The target is the UPF0102 protein AAur_2443.

Target sequence: MVVMRAKDLLGRSGEALAADFLENQGMRIVDRNWRCPDGEIDIVAIDGDTLVVAEVKTRKSLDYGHPFEAVDAAKLARLHRLSSSWCRQHQLNAPRRRIDVVSVIDNGVVEPQLEHLRGVC

Starting binder sequence: MEVDVELIKESGEEVVYKVFVENEEIEEAELKLKRKGGRYEKTLEVKAKSGHLYEYTTTRYLDPNDREATAEFARRDLEGIAEGIKRLR

Structure prediction before any mutation:
Amino acid sequence: MVVMRAKDLLGRSGEALAADFLENQGMRIVDRNWRCPDGEIDIVAIDGDTLVVAEVKTRKSLDYGHPFEAVDAAKLARLHRLSSSWCRQHQLNAPRRRIDVVSVIDNGVVEPQLEHLRGVC
Amino acid sequence: MEVDVELIKESGEEVVYKVFVENEEIEEAELKLKRKGGRYEKTLEVKAKSGHLYEYTTTRYLDPNDREATAEFARRDLEGIAEGIKRLR
Repeated sequence: MVVMRAKDLLGRSGEALAADFLENQGMRIVDRNWRCPDGEIDIVAIDGDTLVVAEVKTRKSLDYGHPFEAVDAAKLARLHRLSSSWCRQHQLNAPRRRIDVVSVIDNGVVEPQLEHLRGVC
Repeated sequence: MEVDVELIKESGEEVVYKVFVENEEIEEAELKLKRKGGRYEKTLEVKAKSGHLYEYTTTRYLDPNDREATAEFARRDLEGIAEGIKRLR
């Protein structure tokens, strides 16, 4: 059995924890770690009739900033363009779209905690 | 930012606080703590003066009877949301 490094497991665990959290909120995960020439999307999900693009950030403590700090206007604009590219590739018409941020707080010692900012735009 | 909280509902499954804040970006806010197994899931619902609705949820532990900690959590999240709204203008 190949033992993965703790750093690699932690990174994958953060995105998996985020996906599990979003599913527990009632969303359906339809893609993860999607990439194209213009960038990447961490999680694509469906929340009712809304396509959700979720940005996932792993942090070590709550003494950092708020999850809203993970995005700015340029990043949001890029994520919107990427959502359109994703939809074109999957031949999906999604007139309602939302961008969410999920922070996973994990210092490797205690149980990870999650913060979810629904609908930054 | 000064934030006060007032308990408006308390049951075995849910604690709800009205959140009082005066801020250029925020119209009103409400904090709900819902029991999920052996923990509380906290949701801060924020209506911005623009009309946009933000919803912040965390799995962090918070004792629903610790009103000082509750107000501090609300303050942190409201400050972050208000600053985020300003950055996006």

All structures and binding changes described here are computed predictions, and none has been confirmed by measurement.

## Trial 1: R39H and D77S

Think of R39H with D77S as a neutral pair of changes for predicted binding. The binder's strand residue Arg39 gives up a salt bridge to target Glu111. On the binder's helix, Ser77 removes a negative charge near target Glu115 but only grazes target His66. Loss and relief may cancel, or both may be small. The starting design remains the parent sequence, the best so far and the basis for the next trial.

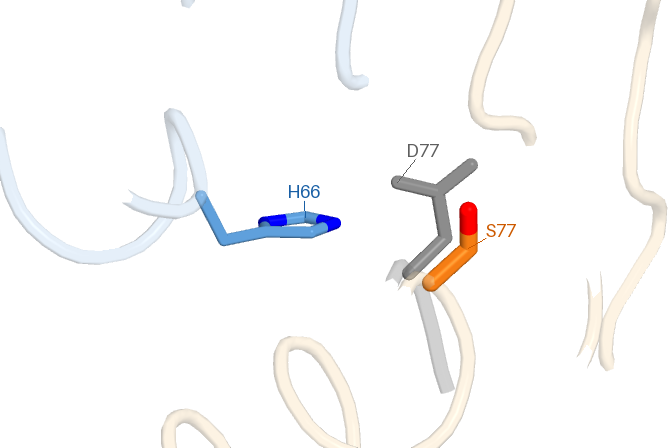
D77S near target His66, with the old side chain gray, the new one orange and target residues blue. These views use one predicted model apiece and draw its polar contacts as dashes; only those that persist from model to model count as bonds in the text.

## Trial 2: T59M

The T59M mutation is predicted to compromise affinity and is dropped. In a binder loop, Thr59 rests against target Phe21 and hydrogen-bonds to the backbone of target Leu114. Methionine loses these interactions, and its neighbors Thr58 and Arg60 lose contacts too. A short, polar side chain probably helps hold this segment against the target's strand.

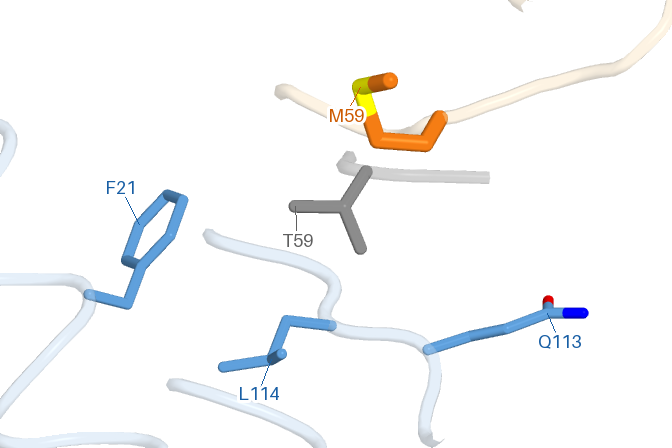
T59M with target Phe21, Gln113 and Leu114.

## Trial 3: E41D and E55Q

The E41D/E55Q variant is expected to bind about as tightly as the parent sequence, which stays. Shortening binder Glu41 removes its hydrogen bond to target Gln25. On the binder's pairing strand, Gln55 keeps both the backbone hydrogen bond and the packing with target Arg118, suggesting that neither needs a negative charge.

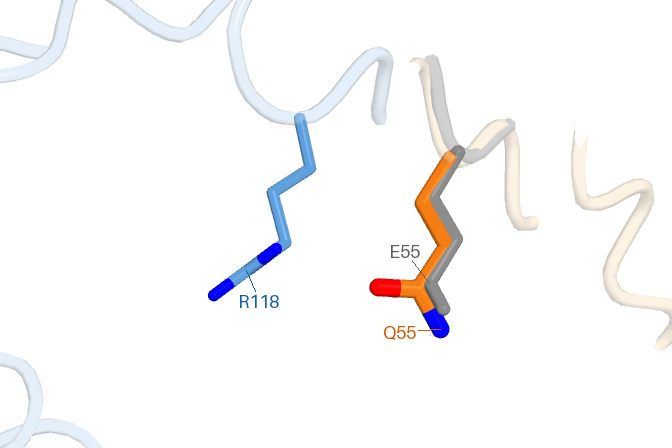
E55Q beside target Arg118.

## Trial 4: E41D

For E41D alone, predicted binding moves in neither direction, and the change is not kept. The binder's shorter strand residue again fails to hydrogen-bond to target Gln25. That bond appears dispensable, although a new salt bridge between binder Glu55 and target Arg118 could mask a cost.

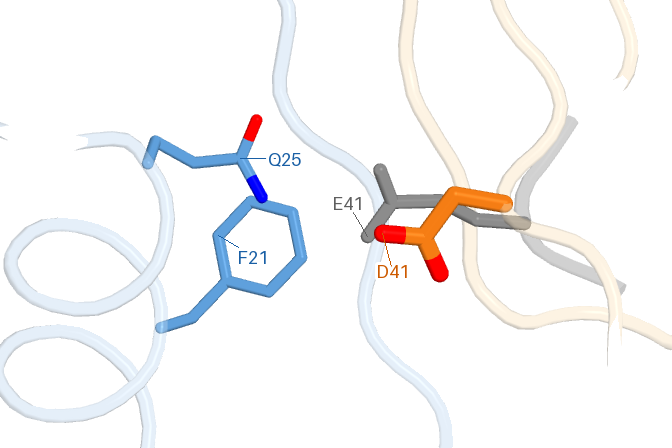
E41D with target Phe21 and Gln25.

## Trial 5: R60S

The computed verdict on R60S is destabilizing for binding, so the parent sequence stands. The binder's loop residue Arg60 lays its long side chain against target Leu62 and Gln113 and forms a salt bridge with Glu115. Serine has neither the reach nor the charge, and adjacent Thr59 also slips off target Phe21.

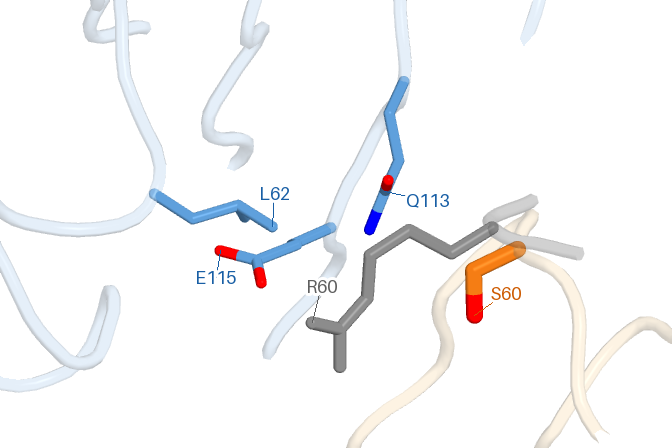
R60S with target Leu62, Gln113 and Glu115.

## Trial 6: L88R

Think of L88R as a large downgrade to predicted binding. Near the end of the binder's helix, Leu88 nestles among target Phe68, Asp72, Ala73 and Leu76. Arginine keeps only Phe68 and Leu76, while binder Arg87 loses its hydrogen bond to the Phe68 backbone. This mostly nonpolar patch probably accommodates a long, charged group poorly. Leucine stays.

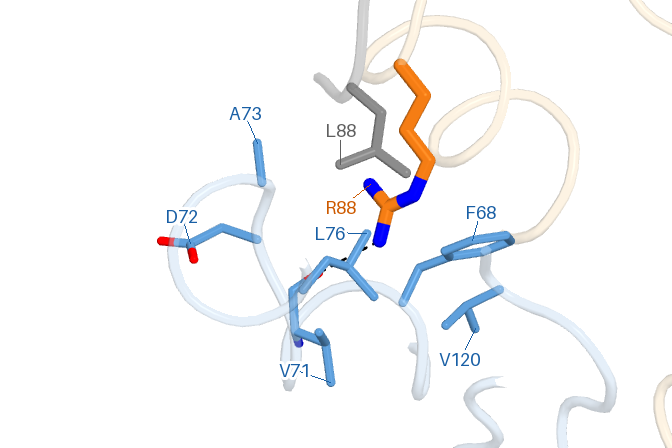
L88R with target Phe68, Val71, Asp72, Ala73, Leu76 and Val120.

## Trial 7: T58I and G80T

Together, T58I and G80T compromise predicted affinity and are discarded. On the binder's strand, Ile58 still touches target Glu115 but lacks threonine's hydrogen bond to the Leu114 backbone. On its helix, Thr80 adds packing against target His66. Meanwhile, binder Tyr54 leaves target Leu117, and Thr57 and Thr59 leave target Phe21. Added bulk at either site may displace the strand.

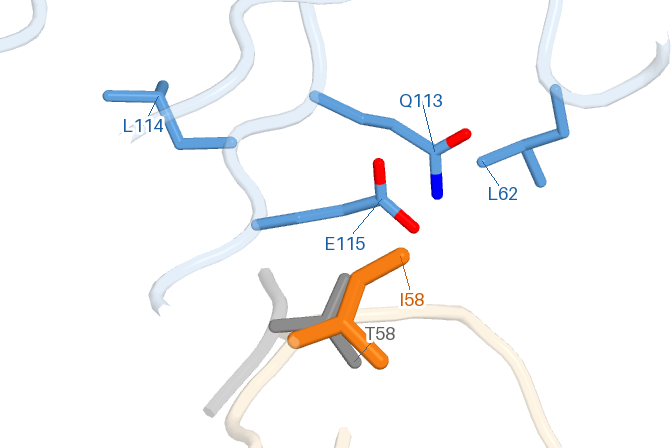
T58I with target Leu62, Gln113, Leu114 and Glu115.

## Trial 8: T57I, T59V, R60M and I81E

The variant combining T57I, T59V, R60M and I81E is expected to bind far less tightly than the parent sequence and is set aside. Binder Ile57 keeps its backbone bond to target His116 but loses Phe21. Val59 loses the hydrogen bonds to target Leu114, Met60 makes no stable contact, and Glu81 brings a charge against target His66. Valine resembles threonine in shape, hinting that the hydroxyl at 59 matters, but the changes cannot be separated.

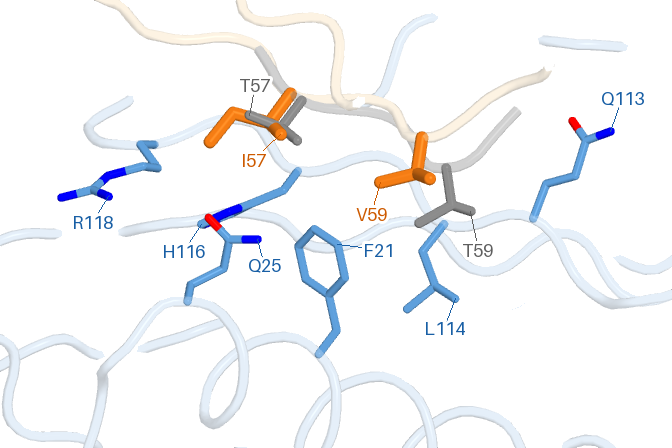
T57I and T59V with target Phe21, Gln25, Gln113, Leu114, His116 and Arg118.

## Trial 9: D77N

With D77N, predicted binding moves upward, and the variant becomes the parent sequence. The binder's Asp77 sat near target Glu115, like charge against like. Neutral asparagine removes that repulsion, hydrogen-bonds to target His66 and packs against it. Binder Ile81 also settles onto target Phe68, while the salt bridge from binder Arg76 to Glu115 is lost. Serine removed the charge in trial 1 without a net gain, so the His66 contact may be what counts, though R39H clouds that comparison.

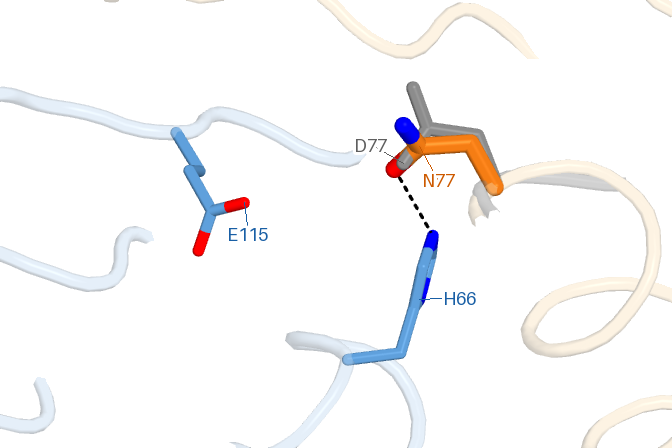
D77N with target His66 and Glu115.

## Trial 10: E41Q, E72A, G80A and I81F

The set E41Q, E72A, G80A and I81F is predicted to destabilize binding and is not adopted. Binder Gln41 loses the bond to target Gln25, and binder position 72 has no lasting contact before or after. On the helix, Ala80 meets target His66, while Phe81 trades His66 for Leu117 and keeps Phe68. Binder Tyr54 loses Leu117, so the larger helix residues may crowd the strand despite adding contacts.

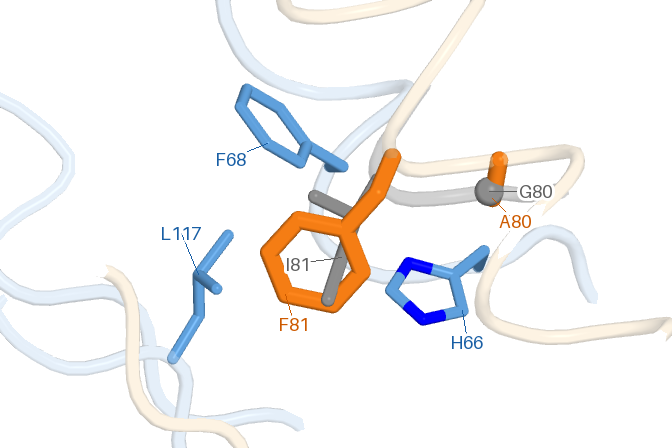
I81F and G80A with target His66, Phe68 and Leu117.

## Trial 11: I8V, E41I, T70I and G84A

Think of I8V, E41I, T70I and G84A together as a steep downgrade in modelled binding. Binder positions 8 and 70 make no stable target contact, and Ile41 gives up Gln25. Ala84 puts a methyl group from the binder's helix against target Phe68, while binder Leu88 loses Phe68 and Tyr54 loses Leu117. Glycine may allow a closer fit, though it is not tested separately. The parent sequence is retained.

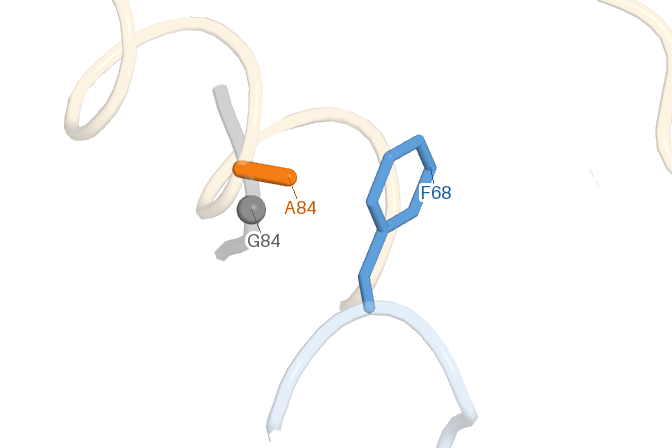
G84A beside target Phe68.

## Trial 12: N23D

The N23D mutation spares predicted affinity and is not carried forward. Neither asparagine nor aspartate in this binder loop makes a lasting target contact, so the added charge probably has little to act on.

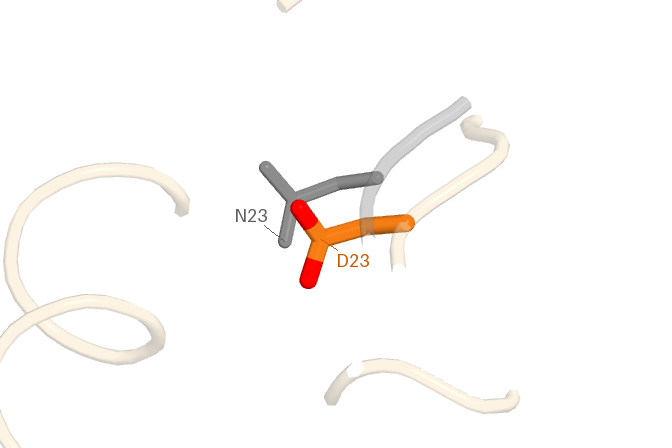
N23D, with no target residue close enough to be drawn.

## Trial 13: T57V, T58Q, T59M and I81R

With T57V, T58Q, T59M and I81R, the binder is expected to bind far less tightly than the parent sequence, which stays. No reliable binding arrangement emerges, so new contacts cannot be read. The changes replace the threonines lying along target Leu114 to His116 and put a charge where binder Ile81 met target His66 and Phe68. T59M was already unfavorable alone and plausibly contributes.

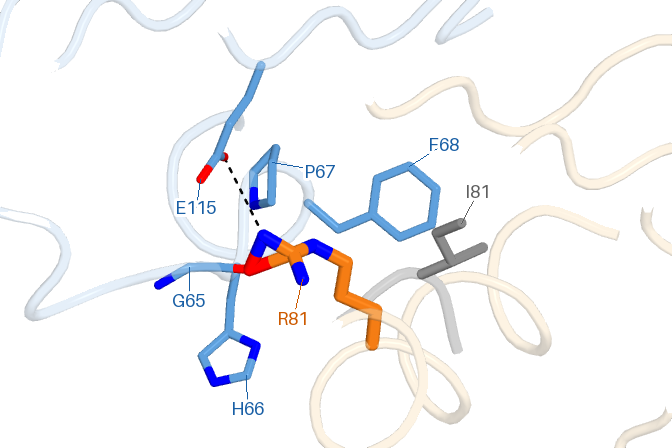
I81R with target Gly65, His66, Pro67, Phe68 and Glu115.

## Trial 14: Y54F, Y56D, T57I and I81R

Under Y54F, Y56D, T57I and I81R, predicted binding falls sharply, and the variant is dropped. Again the binder cannot be placed with confidence. In the parent sequence, Tyr54 covers target Phe68, Leu117 and Val120, Tyr56 covers His66, Pro67 and Glu115, and Thr57 touches Phe21. Aspartate at 56 would remove a ring and put like charge near Glu115. I81R, shared with the previous trial, is another suspect.

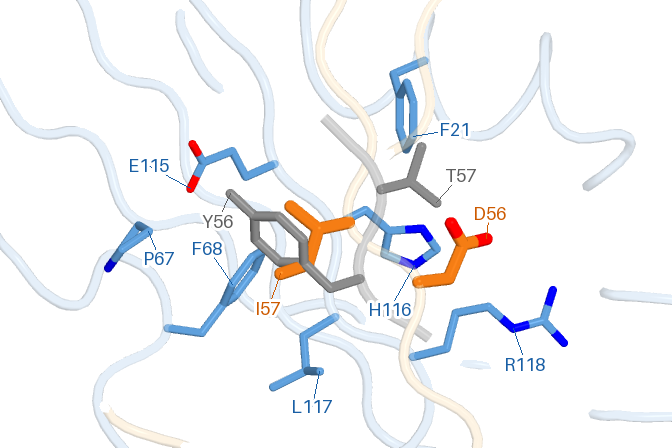
Y56D and T57I with target Phe21, Pro67, Phe68, Glu115, His116, Leu117 and Arg118.

## Trial 15: Y56F and T58S

The computed verdict on Y56F with T58S is stabilizing for binding, and both enter the parent sequence. Binder Phe56 loses tyrosine's hydrogen bond to target Glu115 but keeps its packing and extends it to Leu117. Ser58 only brushes target Leu114 and Glu115. The ring thus seems more important than its hydroxyl, although either change could supply the gain. Since Ser58 also lacks the bond to Leu114, that loss alone is unlikely to explain trial 7.

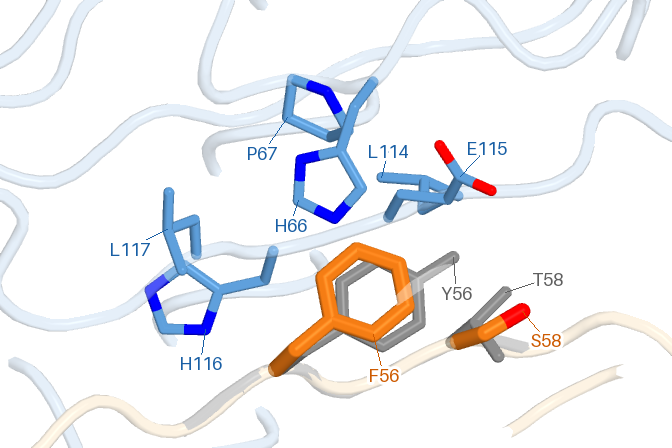
Y56F and T58S with target His66, Pro67, Leu114, Glu115, His116 and Leu117.

## Trial 16: F20L and E41F

Think of F20L with E41F as neutral for predicted binding; the parent sequence is unchanged. The binder's strand position 20 has no stable target contact with either residue. Binder Phe41 exchanges the hydrogen bond to target Gln25 for packing on target Phe21, apparently an even trade.

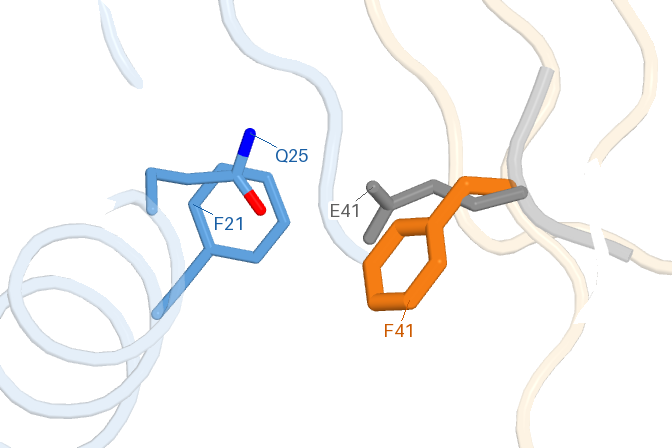
E41F with target Phe21 and Gln25.

## Trial 17: F20L, K42P, E55A and T70N

Together, F20L, K42P, E55A and T70N boost predicted affinity, and all are kept. Binder positions 20, 42 and 70 make no lasting target contact, while Ala55 preserves glutamate's backbone bond and packing with target Arg118. Elsewhere, binder Tyr54 gains target Gly119, Thr59 gains packing on Leu114, and Ile81 shifts from His66 to Leu117. The binder may seat more closely, but the contacts do not reveal which change is responsible.

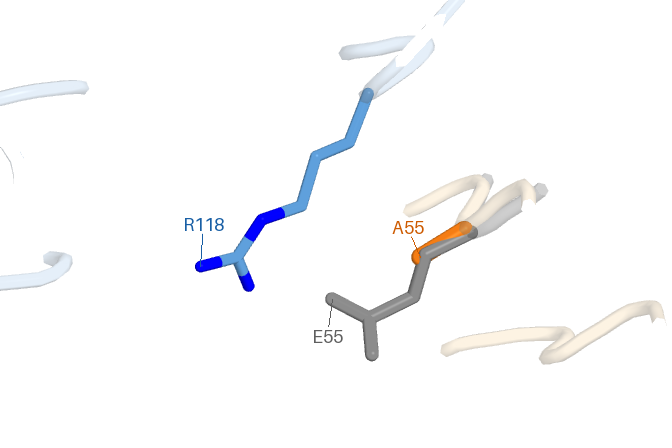
E55A beside target Arg118.

## The final design

The best design overall carries F20L, K42P, E55A, Y56F, T58S, T70N and D77N. It has a confidently modelled interface and is predicted to bind far better than the starting design.

Final binder sequence: MEVDVELIKESGEEVVYKVLVENEEIEEAELKLKRKGGRYEPTLEVKAKSGHLYAFTSTRYLDPNDREANAEFARRNLEGIAEGIKRLR

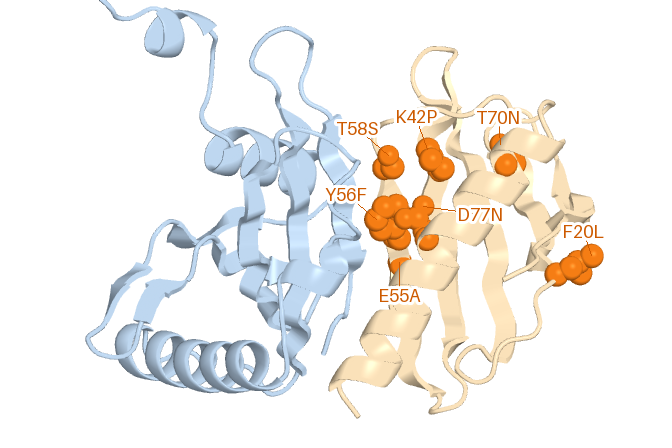
The whole final complex, with the target pale blue, the binder pale orange and side chains that differ from the start as orange spheres.

## What the target wants from a binder

The predictions favor a binder strand that pairs through positions 55, 57 and 59 with the backbone of target Arg118, His116 and Leu114. Position 55 needs no charge, and a small residue is accommodated at 58. Threonines at 57 and 59 suit target Phe21, while rings at 54 and 56 cover the surface around target Pro67, Phe68 and Leu117. Arg60 is worth retaining, although it has no prominent contact in the final model.

On the binder's helix, the predictions favor a neutral hydrogen-bonding residue at 77 facing target His66, and aliphatic side chains at 81 and 88 around target Phe68. Binder His52 and Arg87 add hydrogen bonds to the target's backbone, though neither was varied.

The clearest things to avoid are methionine at 59, serine at 60, arginine at 88 and an acid at 77 near target Glu115. Charge at 81 and side chains replacing Gly80 or Gly84 also look unfavorable, but that evidence comes only from combined changes.